# Sequence edits in a minibinder for a Xanthomonas phage tail protein

The target is a phage tail protein from Xanthomonas, possibly a single domain of it.

Target sequence: MYAVKGRSYRGINPGAQLLPGEVLHDTLPFDLLVPTSSERNEEIRMGIGRWIDDVARGNGYDNAVSCASYVSSGMQKNKAEALALVAWRDAVWAAAYALLAAPPVGVTTLAQVITLLPKPAAFGWVADPIELIQLPPVNPSA

Starting binder sequence: QNSRAYRNALEGLESLRRVFARDPELMAIADDLRRQIDAVFEEEDDEEEARERMLRAWIGTNRKVMQYLRRLAREAQ

Modelled complex:
Amino acid sequence: MYAVKGRSYRGINPGAQLLPGEVLHDTLPFDLLVPTSSERNEEIRMGIGRWIDDVARGNGYDNAVSCASYVSSGMQKNKAEALALVAWRDAVWAAAYALLAAPPVGVTTLAQVITLLPKPAAFGWVADPIELIQLPPVNPSA
Amino acid sequence: QNSRAYRNALEGLESLRRVFARDPELMAIADDLRRQIDAVFEEEDDEEEARERMLRAWIGTNRKVMQYLRRLAREAQ
Repeated sequence: MYAVKGRSYRGINPGAQLLPGEVLHDTLPFDLLVPTSSERNEEIRMGIGRWIDDVARGNGYDNAVSCASYVSSGMQKNKAEALALVAWRDAVWAAAYALLAAPPVGVTTLAQVITLLPKPAAFGWVADPIELIQLPPVNPSA
Repeated sequence: QNSRAYRNALEGLESLRRVFARDPELMAIADDLRRQIDAVFEEEDDEEEARERMLRAWIGTNRKVMQYLRRLAREAQ
């Protein structure tokens, strides 16, 4: 069962008390299963952010911000990775913003958007060996 | 230079050009970036210096792209 208010919802047990403005549903209404354009764009934006963080995590950084903090480091490997990540990250967001300003026909999913975005290898990012990048991520998307 | 770094940079630029294809000002910015990348890999013998110069050209180019897109958004209001 679900307690629904506008486009917000929560799973509840039968007989649970509803909050003000909530309407009880046995199943989620179909229009709540389909995101609005605004919800889709926000999901894509967050997904791009996760992708950037996952690339940084693939080489042992906590996230993209942690990697970027090495741009002035005396540790040459980390400095080189930070410069590459910053240049790539900025290109990703420039491209993503251009796509939002002029959306291509038929591009509606995160996966489709990522195929159009610049890739880390274009900026000299070299992924750590595959056995290292196959370790479980800290917070996997599910 | 036919280095892997140069080939990778050109692939990244092509990715950007596909996104920019319908806007002549964005395409002009991408064409200028191509000229900068070509100059870097022609002029620099040291691979690490070439890569750093190329990445700084990308950073400067992305700033120009964002400035243009912000101006475009203001004009649309």

All structures here are computed, and every statement about binding is inferred from them rather than measured.

## The surface around target Y97 and A98

Trial 1 makes the edit M66->R in helix 3 of the binder, where methionine lies against target A94 and Y97. Predicted affinity falls far below that of the starting design, which remains the incumbent (the best design so far). The variant cannot be placed reliably on the target, so its contacts are unknown. A likely reason is that methionine suits a methyl group and an aromatic ring, whereas arginine brings a charge that is costly to bury.

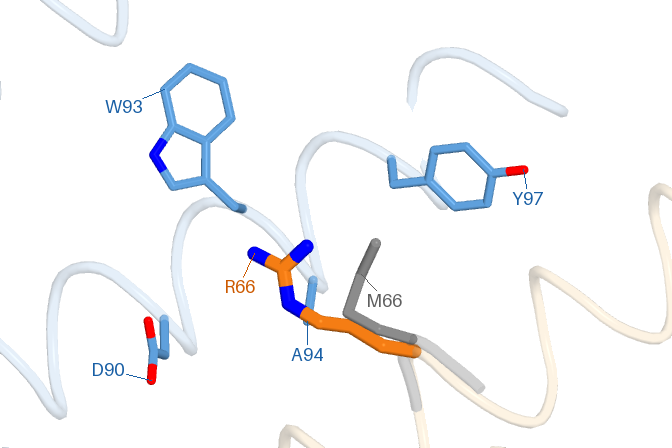
The edit M66->R near target D90, W93, A94 and Y97, with the old side chain in gray, the new one in orange and target residues in blue. The close-ups each come from a single predicted structure, whose polar contacts are dashed; the text counts only contacts that most of the models share.

Trial 2 introduces F20->D in binder helix 1, replacing a ring that rests on target A98. The modelled interaction gets much weaker, and no dependable binding arrangement emerges. Aspartate is short and charged, so it probably cannot cover the alanine, and the binder's own fold may also miss the ring.

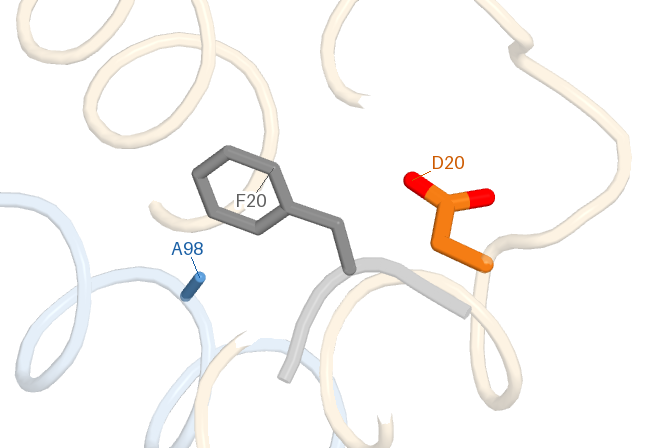
The edit F20->D beside target A98, with the variant overlaid on the earlier design's pose.

Trial 3 combines N8->Y in helix 1 with E52->K and L69->F in helix 3. Binder N8 contacts target A122, E52 contacts target L83, and L69 lies across target Y97 and A98. Predicted affinity is far lower, and the position of the binder becomes uncertain. The larger rings may crowd the interface or the charge reversal may be unfavorable, but these effects cannot be separated.

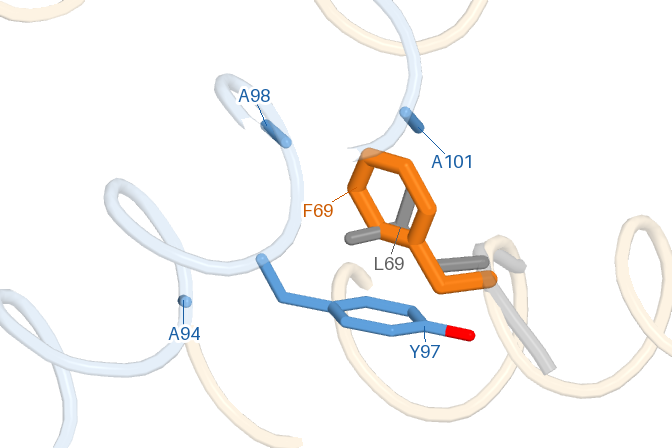
The edit L69->F near target A94, Y97, A98 and A101, with the variant overlaid on the earlier design's pose.

In trial 4 the edits are S15->K, V19->I and M66->L. Binder S15 hydrogen-bonds to the backbone of target L116 and L117, V19 sits against target A95, L99 and L116, and M66 meets target A94 and Y97. This set sharply lowers predicted affinity and yields no trustworthy complex. Lysine removes the small hydroxyl that reaches the target backbone, while the other edits change the shape of nonpolar contacts. Any of them could be responsible.

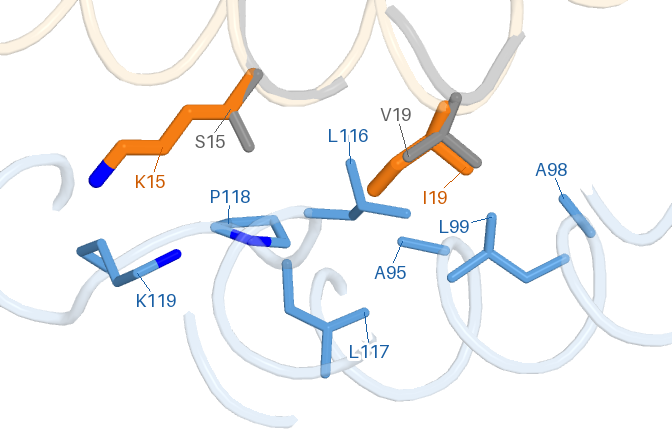
The edits V19->I and S15->K near target A95, L99, L116 and L117, with the variant overlaid on the earlier design's pose.

## The binder loop and target residues 102 to 118

Trial 5 tests R22->Y in the loop after binder helix 1, where arginine hydrogen-bonds to the backbone of target A102 and P103. The modelled interaction gets stronger, and this variant becomes the incumbent. Y22 hydrogen-bonds to the backbone of target A98 and lies against target A98 and A102. Binder V19 gains contact with target A98, while target L116 loses both its contact with V19 and its hydrogen bond from binder S15. Tyrosine plausibly helps here by covering exposed alanines while still offering a polar group to the backbone.

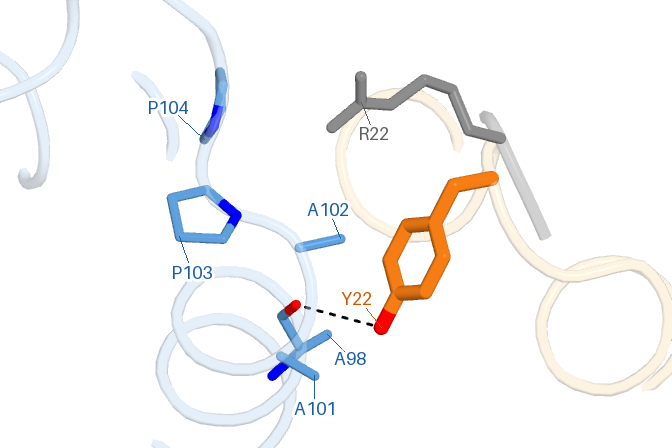
The edit R22->Y near target A98, A101, A102 and P103.

Trial 6 applies S15->T, Y22->R and E49->A. In the incumbent, S15 only grazes target L116, L117 and P118, Y22 engages target A98 and A102, and E49 in helix 3 has no lasting contact with the target. Predicted affinity drops steeply. T15 settles against target L117 and P118, but neither R22 nor A49 holds a persistent contact. Losing the tyrosine's interactions may contribute, although the trial does not isolate that edit.

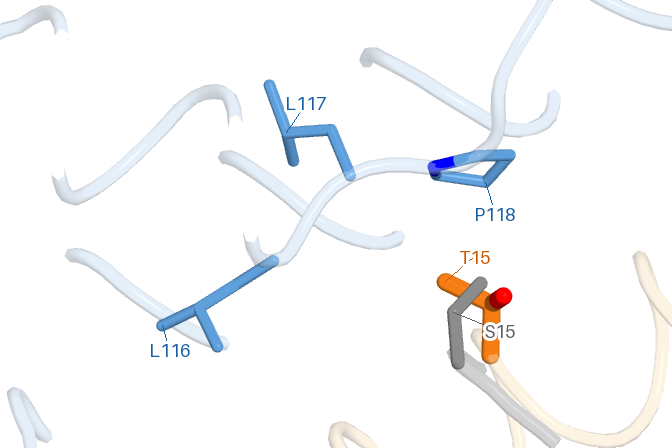
The edit S15->T near target L116, L117 and P118.

## Binder helices 1 and 3 along the target face

Trial 7 brings together A9->F, G12->L and W58->Y. Binder A9 and G12, in helix 1, lie at the edge of contact with target A122, and W58, in helix 3, rests against target A91 and F123. The modelled interaction is much weaker, with no well-defined placement. Large side chains at positions 9 and 12 may not fit where the chains approach closely, though the smaller, hydroxyl-bearing ring at 58 could also matter.

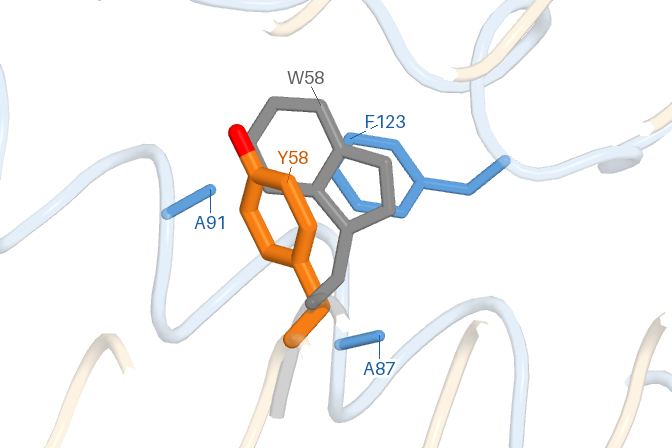
The edit W58->Y near target A87, A91 and F123.

Trial 8 makes W58->F alone, changing the ring that meets target A91 and F123. Predicted affinity falls a long way, and the binder has no reliable position. In this sequence background, the broader tryptophan ring may be needed to fill the space between the chains, but there are no new contacts from which to confirm this.

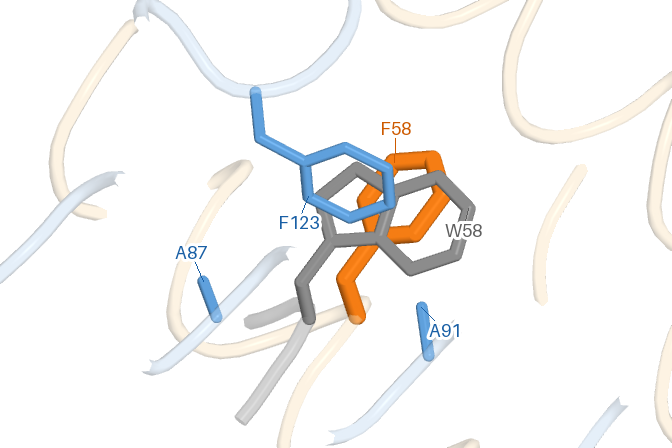
The edit W58->F near target A87, A91 and F123.

The edit in trial 9 is V19->W, at a valine that nestles against target A95, A98 and L99. The result is a far lower predicted affinity and an unresolved binding mode. Tryptophan is also hydrophobic, but it is probably too large for a spot where a compact side chain already reaches the target helix.

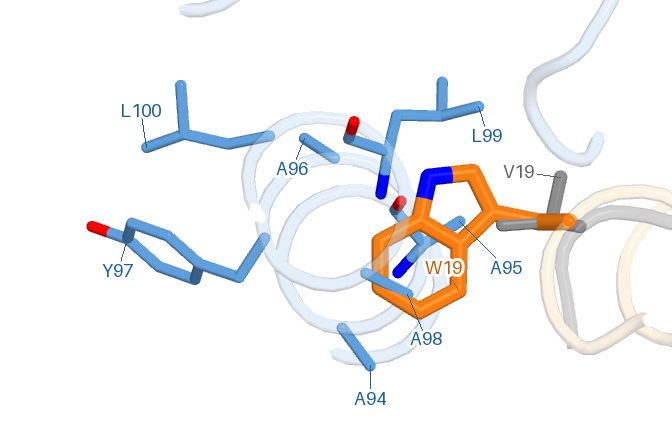
The edit V19->W near target A95, A98 and L99, with the variant overlaid on the earlier design's pose.

Trial 10 places A9->P in helix 1, where alanine just brushes target A122. The modelled interaction gets markedly weaker, and no convincing complex forms. So slight a contact hardly explains the loss. More likely, proline, which lacks a backbone NH and restricts backbone geometry, distorts the helix that presents binder V19 and F20.

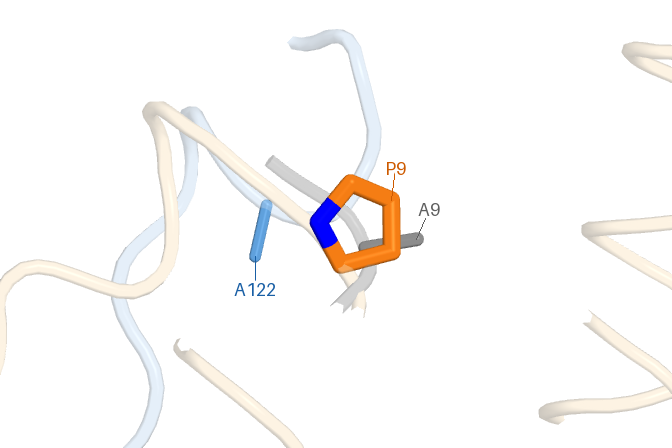
The edit A9->P beside target A122, with the variant overlaid on the earlier design's pose.

Trial 11 changes helix 3 with R51->Y, E52->S and W58->L. The original residues contact target G124, target L83, and target A91 and F123, respectively. Predicted affinity is far below the incumbent's, and the binder's placement is in doubt. Serine and leucine offer less surface than the residues they replace, and tyrosine is more rigid than arginine, but which change matters most is unknown.

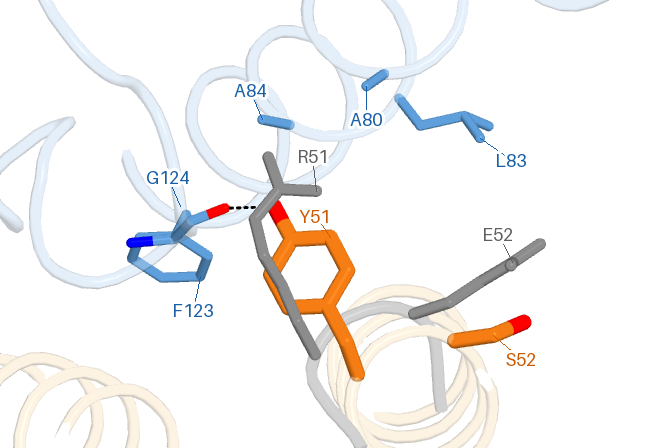
The edits R51->Y and E52->S near target A80, L83, F123 and G124.

Trial 12 joins F20->W, R51->Q and N62->T. Binder F20 covers target A98, R51 lies against target G124, and N62 meets target D90 and A91 near the middle of helix 3. A large fall in predicted affinity follows, leaving no dependable contacts to inspect. Possible causes include crowding by tryptophan, the shorter reach of glutamine and the poor fit of a beta-branched threonine in a closely apposed helix.

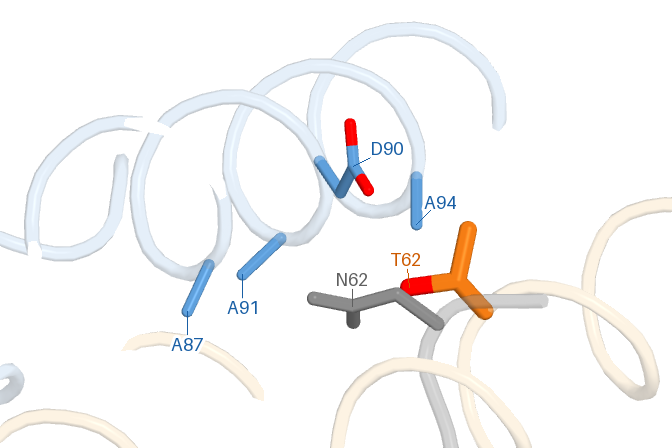
The edit N62->T near target A87, D90, A91 and A94.

For trial 13 the edits are V19->H, R51->S and R56->W. Binder V19 contacts target A95, A98 and L99, R51 contacts target G124, and R56 only skims target L83. Again the modelled interaction gets much weaker and the arrangement of the chains is uncertain. A polar ring at 19 would be a poor match for that tight nonpolar spot, consistent with trial 9, but the helix 3 edits may share the blame.

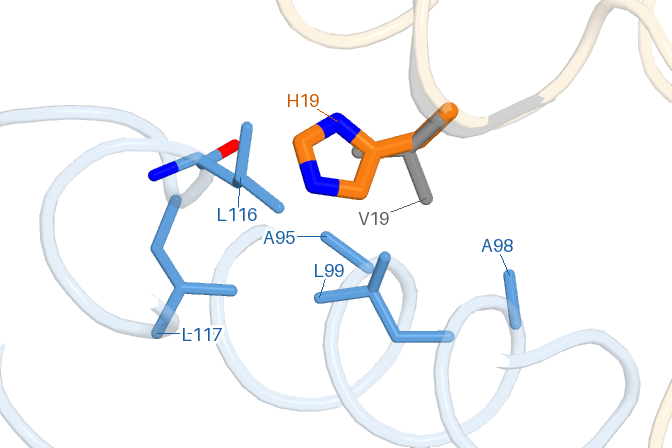
The edit V19->H near target A95, A98, L99 and L116, with the variant overlaid on the earlier design's pose.

Trial 14 comprises Y22->D, R51->Q and E52->F. Binder Y22 engages target A98 and A102, while R51 and E52 touch target G124 and L83, respectively. Predicted affinity declines sharply, and no credible docking remains. Aspartate can neither cover the alanines nor donate a hydrogen bond to a backbone carbonyl. Phenylalanine might seem a good partner for target L83, but its own effect is hidden within the combination.

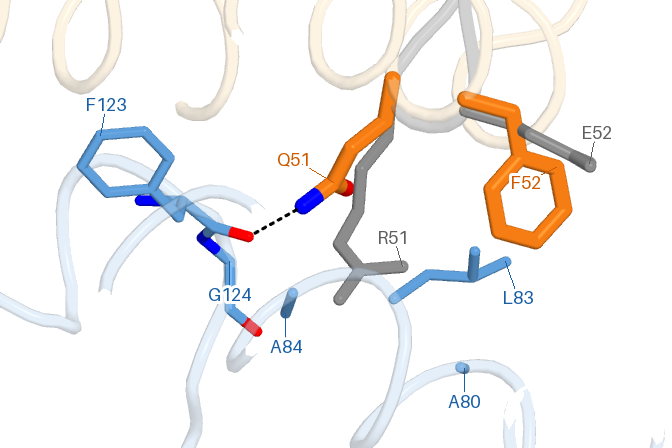
The edits R51->Q and E52->F near target A80, L83, F123 and G124.

## Binder helix 2 and the neighboring contact positions

Trial 15 makes S15->T, Y22->R and I29->L. Binder S15 lightly touches target L116 to P118, Y22 contacts target A98 and A102, and I29 in helix 2 has no sustained contact with the target. Predicted affinity rises, and all three edits pass into the new incumbent. T15 lies against target L117 and P118, and R22 only grazes target A102 and P103. Binder N8 gains a hydrogen bond to the backbone of target A121, and V19 loses contact with target A98.

Trial 6 shares the edits at 15 and 22, so the opposite outcomes trace to having I29->L in place of E49->A. Neither position makes steady contact with the target, and the contacts do not explain the difference. Leucine may improve the binder's internal packing or helix stability. The comparison also shows that tyrosine at 22 is dispensable in this background.

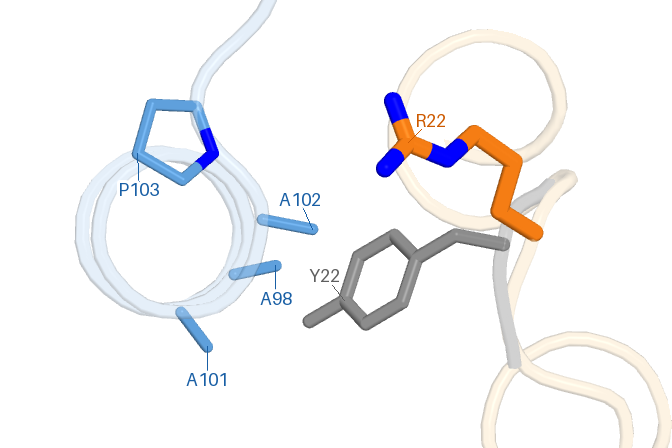
The edit Y22->R near target A98, A101, A102 and P103.

Trial 16 groups F41->A, E49->A and W58->F. Binder F41 in helix 2 and E49 in helix 3 make no regular contact with the target, whereas W58 meets target A91 and F123. Predicted affinity is higher, so this variant takes over as the incumbent. F58 keeps the contact with target F123 but not with A91, and both new alanines stay clear of the target. Binder E11 now touches target A122, and N8 loses its hydrogen bond to target A121.

W58->F is strongly unfavorable alone in trial 8, and E49->A is part of the unfavorable set in trial 6. Their effects therefore appear to depend on the surrounding sequence. A small rearrangement of the binder's helices might accommodate the smaller ring, but no single edit can be credited.

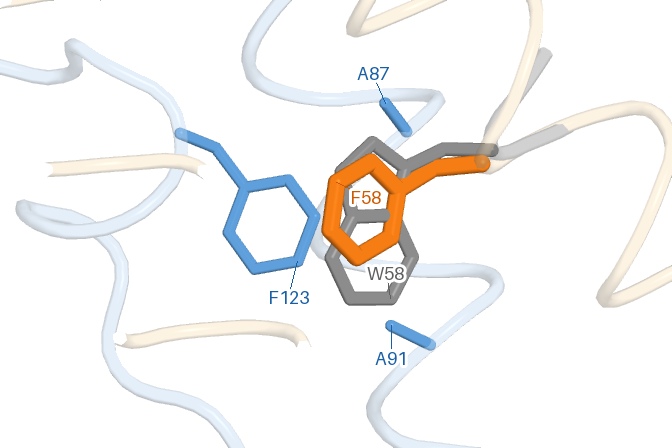
The edit W58->F near target A87, A91 and F123.

Trial 17 introduces L26->D, F58->L and N62->R. Binder L26 in helix 2 has marginal contact with target A98, F58 rests on target F123, and N62 fits against target D90, A91 and A94. The modelled interaction gets far weaker, and the binder cannot be positioned with confidence. Although arginine could in principle pair with target D90, it may be too long for this spot. The lost aromatic contact and the new charge at 26 are also plausible causes.

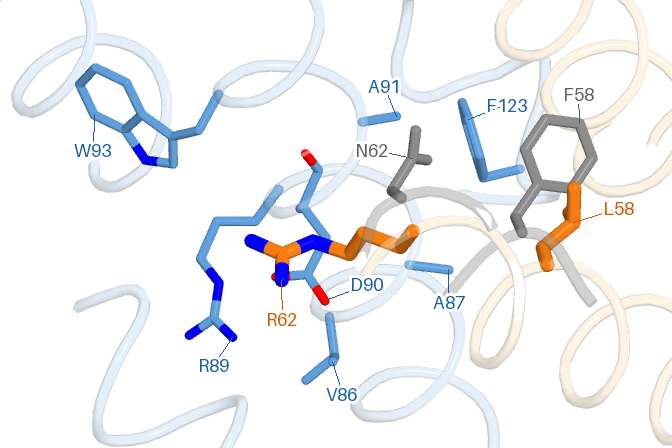
The edits N62->R and F58->L near target A87, D90, A91 and F123, with the variant overlaid on the earlier design's pose.

Trial 18 consists of R22->K, F58->W and L69->M. Binder R22 brushes target A102 and P103, F58 contacts target F123, and L69 spans target Y97 and A98. Predicted affinity is much lower, and the incumbent stands. W58 touches both target A91 and F123, but K22 holds no steady contact and M69 retains only target Y97. Binder E52 forms a salt bridge with target K79, while R56 leaves target L83 and comes close to the like charge of K79. Binder N62 loses target A94. The lost packing and the repulsion may outweigh the gains, though neither can be tied to one edit with certainty.

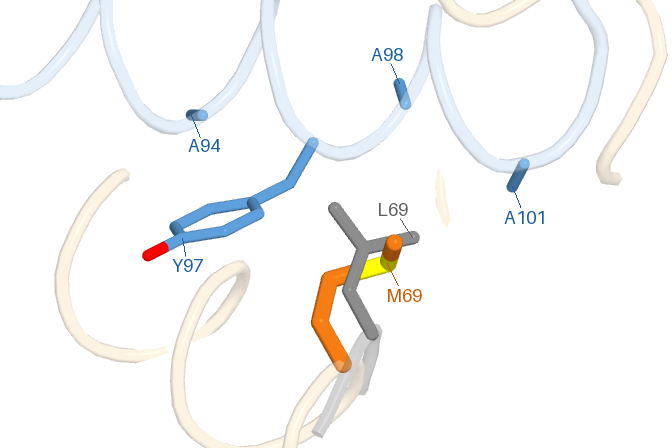
The edit L69->M near target A94, Y97, A98 and A101.

## The resulting complex

The best design overall is that of trial 16. It differs from the start by S15->T, I29->L, F41->A, E49->A and W58->F, with position 22 back at arginine. Its predicted affinity is far higher than the starting design's, and its interface is modelled with confidence.

Final binder sequence: QNSRAYRNALEGLETLRRVFARDPELMALADDLRRQIDAVAEEEDDEEAARERMLRAFIGTNRKVMQYLRRLAREAQ

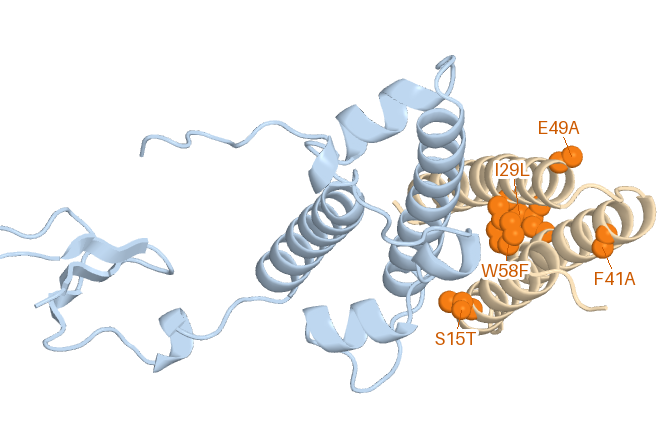
The whole final complex, with the target in pale blue, the binder in pale orange and the side chains that differ from the start as orange spheres.

## What the predictions favor against this target

The predictions favor close, largely nonpolar packing against the target's alanine-rich helix, with binder helix 3 carrying most of the interface. L55 covers target L83, A84, A87 and F123, I59 meets target V86 and A87, and an aromatic ring at 58 meets target F123. Whether that ring is better as phenylalanine or tryptophan appears to depend on the rest of the binder. A compact N62 fits against target D90, A91 and A94, followed by hydrophobic V65, M66 and L69 over target A94, Y97 and A98. At the other end of the helix, R51 hydrogen-bonds to the backbone of target A80, and E52 and R56 flank target L83. Several of these residues are never varied alone, so their roles rest mainly on the modelled contacts.

In binder helix 1, the favored pattern is a small threonine at 15 against target L117 and P118, a compact valine at 19 against target A95 and L99, and phenylalanine at 20 over target A98. N8 and E11 border target A122. Loop position 22 can take tyrosine or arginine, depending on the background.

The clearest things to avoid are arginine at 66, aspartate at 20, tryptophan at 19 and proline at 9, each of which greatly lowers predicted affinity on its own. More generally, the predictions argue against adding charge or excess bulk at close nonpolar contacts. Both favorable combinations include edits away from the interface, at 29 or at 41 and 49, so contact residues are best judged together with the scaffold that holds them.